The target is 4'-phosphopantetheinyl transferase from Chelatococcus: MPPWPADGEVHVWSATLDEGDWAQAEGILGSDEVAKAAAYRFAHDGARFSRARILRRLVLARYLGCAAGDIAFGETGIRRPCLADREGARVQGLDFNTSRSADMALIAVASGMRVGIDIEVARVMDDIDEIARQHFHVNEWLAIAGERAPAAKQNVFLRCWTRKEALTKAMGVGLHLPLHAFFVGTEPEAAPFRAFFDVDPSGQPGWWLTDLSVPPAYAALASDGVPKRLHLWRMRL

The starting binder is a 113-residue nanobody: DVQLQASGGGSVQAGGSLRLSCVASQNVDSFGQLGWYRQVPGSQRERVALIFGGLILYAGSVEGRFTISRDNAKNSIYLQMNNLKPEDSAVYYCRATDERDYWGQGTQVTVSS

The site combines a hydrophobic patch on the target (Met125, Ile131, Phe157, Trp161, Leu179) with an acidic stretch (Asp126, Asp127, Glu130). The nanobody's CDR2 covers the patch, its Arg47 and Arg95 meet the acids, and the start of CDR1 reaches a target loop at Arg41 and Phe42. Numbering is sequential along each chain and follows no antibody scheme. All structures and outcomes here are computed predictions, not experimental results.

The first step pairs G32N in CDR1 with R95Q in CDR3. Binder Gly32 only grazes target Arg123, while Arg95 forms a salt bridge with target Asp126. With these swaps, predicted binding is down against the starting design, which remains the template, the best design so far. The variant cannot be placed reliably on the target. Losing the charge pair is a plausible cause, but its effect cannot be separated from that of G32N.

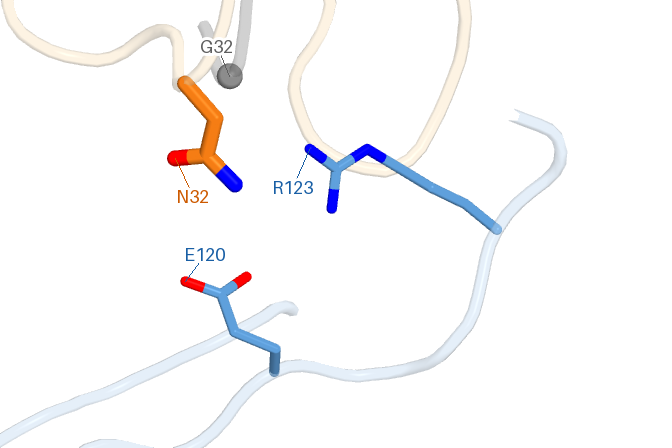
G32N near target Glu120 and Arg123, with the old side chain in gray, the new one in orange and target residues in blue. The close-ups each come from a single predicted structure, whose polar contacts are dashed; the text goes by what most predictions agree on, which may be fewer bonds.

The next step combines L57F in CDR2 with D98N in CDR3. Leu57 lies against target Glu130, Ile131 and Gln134, and Asp98 brushes target Arg123. For binding to the target, the pair is predicted to be harmful, and the template stays. No dependable pose emerges, so the contacts cannot say whether the bulkier ring or the lost charge is responsible.

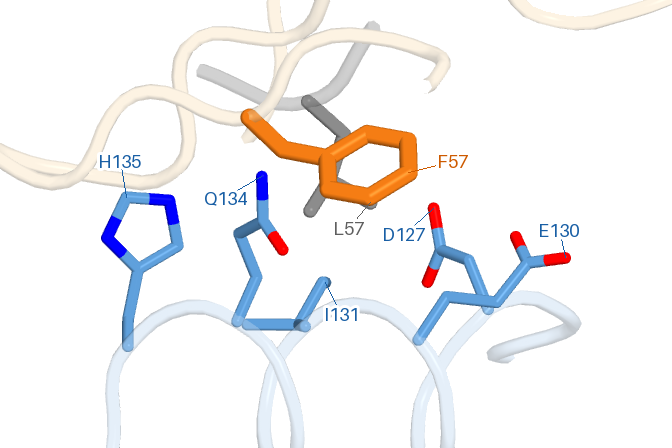
L57F beside target Glu130, Ile131 and Gln134.

G54Y and L57S come together in CDR2. Gly54 makes only marginal contact with target Trp161 and Leu175, and Leu57 still rests on target Glu130, Ile131 and Gln134. After these swaps, the binder is expected to gain affinity, and it becomes the template.

Tyr54 lies against target Trp161, Glu165 and Leu175 and hydrogen-bonds to Glu165, while Ser57 retains contact with target Ile131. Elsewhere, binder Gln33 meets target Met125 and bonds to the backbone of Asp126, a residue that also gains a hydrogen bond from binder Tyr37. The tyrosine probably helps by covering hydrophobic surface while offering its hydroxyl to an acid, though neither swap is tested alone.

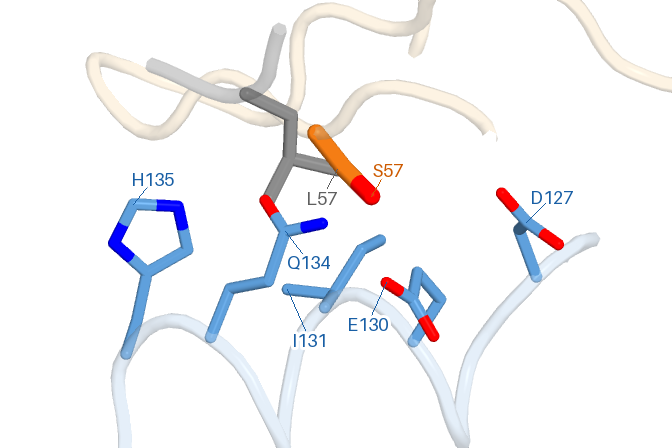
L57S with target Asp127, Glu130, Ile131, Gln134 and His135.

F52M in CDR2 is then paired with D98I. Phe52 sits among target Met125, Ile131, Phe157 and Trp161, whereas Asp98 scarcely reaches target Arg123. Modelled binding goes down sharply, and both swaps are dropped. The variant has no trustworthy pose. A flexible methionine may be a poor substitute for a flat ring among aromatic neighbors, but D98I could also contribute.

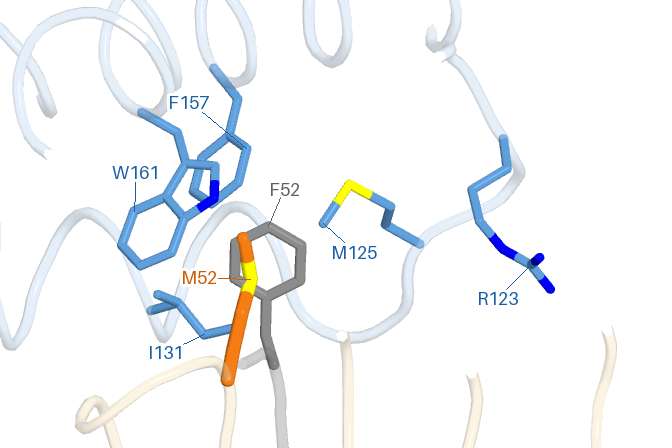
F52M among target Met125, Ile131, Phe157 and Trp161.

E99F changes a CDR3 glutamate that forms a salt bridge with target Arg48. With this swap on the binder, predicted binding is far up on the template, and Phe99 is carried forward. The ring settles against target Val121, and binder Thr97 and Asp98 gain hydrogen bonds to the backbone of target Val124, although binder Phe52 loses touch with target Ile131. A nonpolar anchor seems to seat CDR3 along this stretch, more than repaying the lost salt bridge.

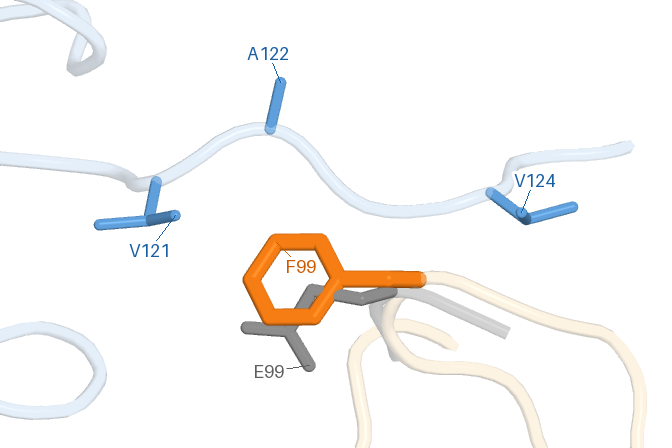
E99F near target Val121, Ala122 and Val124, with the old binder laid onto the new pose.

F99M replaces that ring on target Val121 with a flexible, still hydrophobic chain. The swap is computed to harm binding, so Phe99 stays. Met99 only skims target Ala122, Arg123 and Val124. This suggests that hydrophobicity alone is not enough, and that the ring's breadth and rigidity matter.

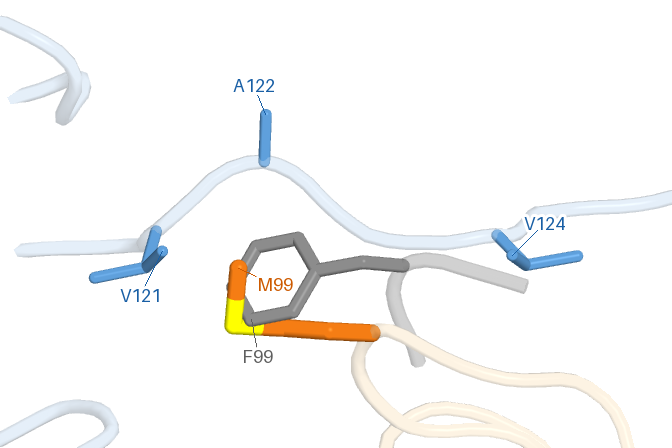
F99M beside target Val121, Ala122 and Val124.

G53R adds a long, charged side chain at a CDR2 position with no consistent target contact. After this swap, the binder shows a predicted gain in affinity and becomes the template. Arg53 forms a salt bridge with target Glu120 and leans on target Trp161. It also comes close to the positive charge of target Arg123, but the favorable contacts apparently outweigh any repulsion.

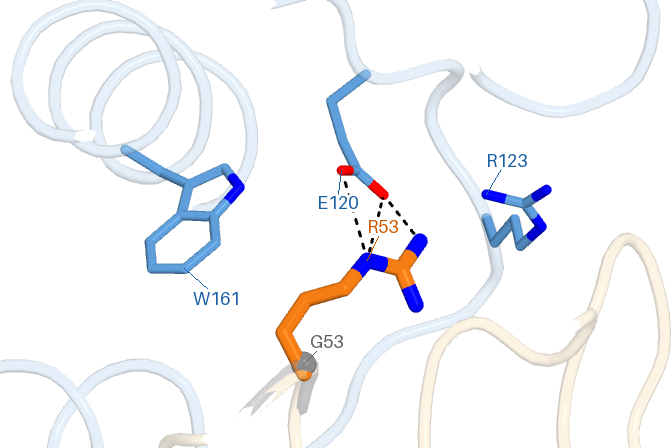
G53R with target Glu120, Arg123 and Trp161.

The following step joins F52I with S57T. In the template, Phe52 contacts target Met125, Phe157 and Trp161, while Ser57 touches target Ile131 and hydrogen-bonds to Asp127. Computed binding falls steeply, and neither swap is kept. There is no reliable pose to inspect. Both steps that remove Phe52 fare very poorly, which points to a need for its ring, although each includes a second swap.

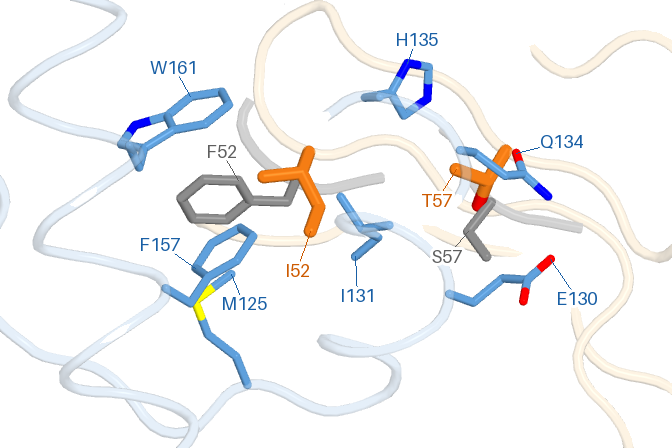
F52I and S57T with target Met125, Ile131, Gln134, Phe157 and Trp161.

L55Q alters the CDR2 leucine that nestles among target Ile131, His135, Trp161 and Leu179. With glutamine there, predicted binding is far below that of the template, which is unchanged. The binder can no longer be positioned with confidence. The likely cost is placing a polar amide in a largely nonpolar pocket.

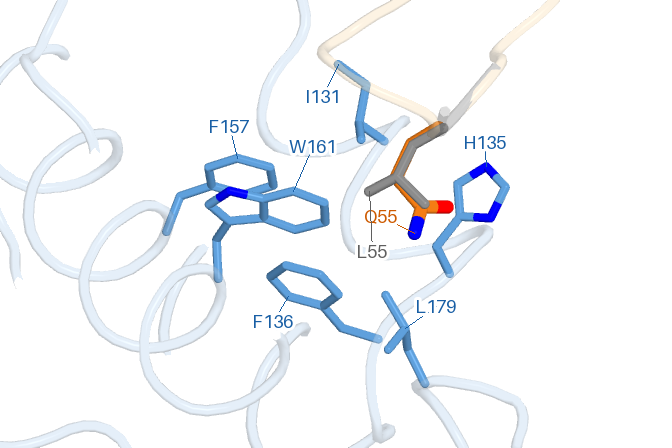
L55Q among target Ile131, His135, Trp161 and Leu179, with the variant laid onto the earlier design's pose.

L55T puts a shorter, hydroxyl-bearing residue in place of the same pocket-filling leucine. For binding, this is predicted to be very harmful, and Leu55 stays. Again the pose is uncertain. Threonine is probably both too polar and too short for this pocket.

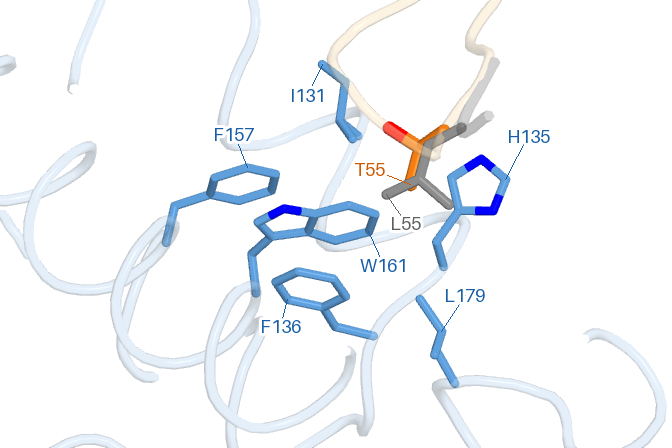
L55T among target Ile131, His135, Trp161 and Leu179, with the variant overlaid on the earlier design's pose.

L55I keeps the size and nonpolar character of the leucine in that pocket but moves its branch point. The binder is expected to lose affinity relative to the template, and the swap is set aside. Ile55 holds on to target His135 and Trp161 but not Ile131 or Leu179.

Contacts also shift elsewhere: binder Phe31, Phe52 and Ser57 gain interactions with target Arg123, Glu120 and Gln134 respectively, while binder Gln33 and Leu50 lose their packing against target Asp126 and Asp127. The penalty is milder than with the polar swaps, suggesting that the pocket needs hydrophobicity first and leucine's shape as well.

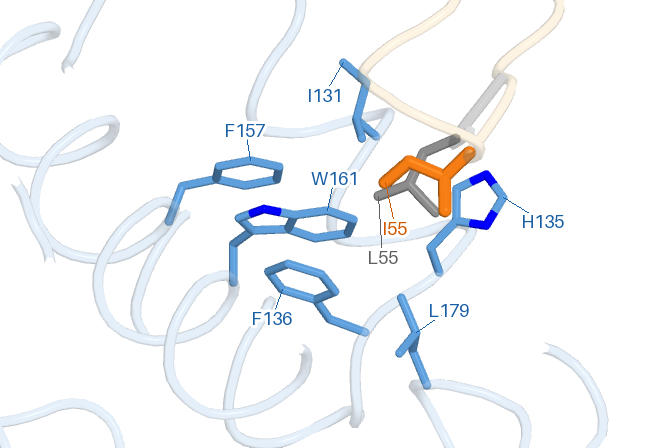
L55I with target Ile131, His135, Phe136, Phe157, Trp161 and Leu179.

I56V shortens the neighboring CDR2 residue, whose backbone hydrogen-bonds to target His135. Modelled binding stays about where it was, and the template keeps Ile56. Val56 makes the same bond, which presumably depends little on the missing methyl group.

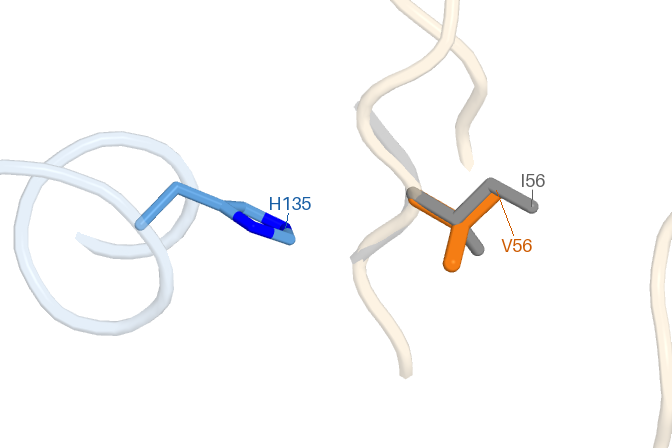
I56V beside target His135.

L50F enlarges a CDR2 residue that rests against target Asp126 and Asp127. With this swap, predicted binding is down against the template, so Leu50 remains. Phe50 contacts target Asp127 and Ile131, but the hydrogen bond from binder Tyr37 to target Asp126 disappears. The larger ring may disturb the polar contacts along the acidic stretch.

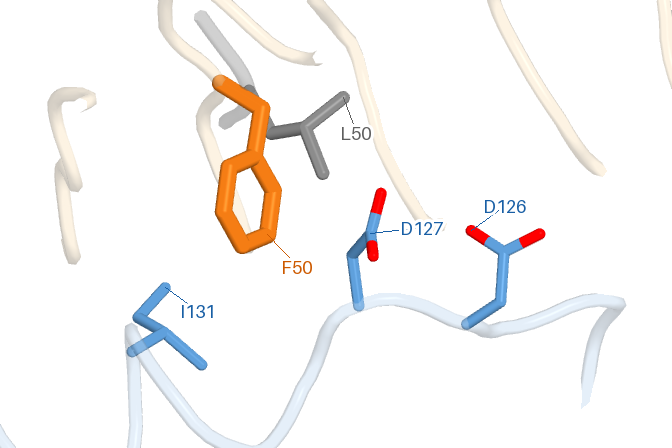
L50F near target Asp126, Asp127 and Ile131.

Another step couples G32F in CDR1 with D101E in CDR3. Gly32 and Asp101 make only glancing contact with target Arg123 and Val124 respectively. For binding to the target, the pair is predicted to be beneficial, and both swaps enter the template.

Phe32 spreads over target Arg123, Val124, Met125 and Leu158, while Glu101 remains peripheral. Binder Asn27 gains hydrogen bonds to target Asp45 and the Arg41 backbone, and binder Asp98 forms a salt bridge with target Arg123. In exchange, target Asp126 loses its packing with binder Gln33 and its salt bridge with binder Arg95. The contacts suggest that Phe32 helps by filling unused space, but no variant isolates it.

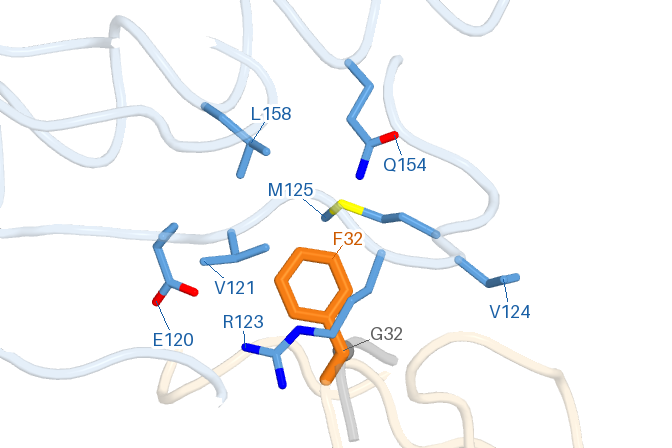
G32F with target Arg123, Val124, Met125 and Leu158.

The best design overall carries G32F, G53R, G54Y, L57S, E99F and D101E. Its interface is modelled with confidence, and it is predicted to bind far better than the starting nanobody.

Its sequence is: DVQLQASGGGSVQAGGSLRLSCVASQNVDSFFQLGWYRQVPGSQRERVALIFRYLISYAGSVEGRFTISRDNAKNSIYLQMNNLKPEDSAVYYCRATDFREYWGQGTQVTVSS

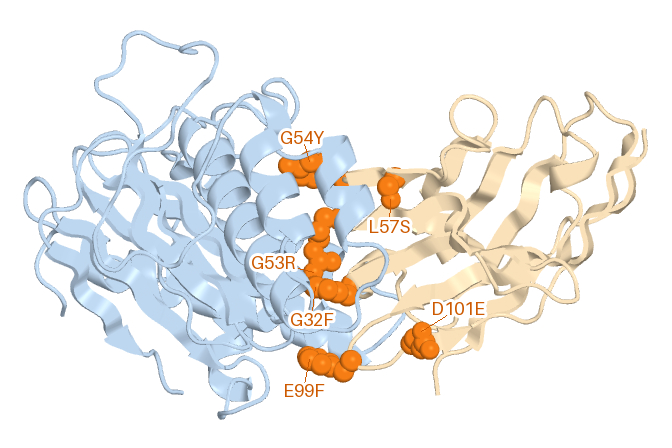
The whole final complex, with the target in pale blue, the binder in pale orange and the side chains that differ from the start as orange spheres.

The predictions favor a binder whose CDR2 fits closely around target Trp161. That means leucine at binder position 55, probably phenylalanine at 52, arginine at 53 to pair with target Glu120, and probably tyrosine at 54 to reach target Glu165. They also favor aromatic rings along the target stretch from Val121 to Met125, clearly at binder position 99 and, on evidence from a paired swap, at 32. Binder glycines facing unused target surface are promising places for a side chain that matches the local chemistry.

Around this core, the favored design keeps polar contacts from binder Gln33, Tyr37 and Arg47 to the acidic stretch, and from binder Thr97 and Asp98 to the backbone of target Val124. Binder position 56 accepts isoleucine or valine, and serine is accommodated at 57. The predictions argue against polar or beta-branched residues at 55, methionine in place of the ring at 99, phenylalanine at 50 and, with less certainty about the cause, giving up the ring at 52.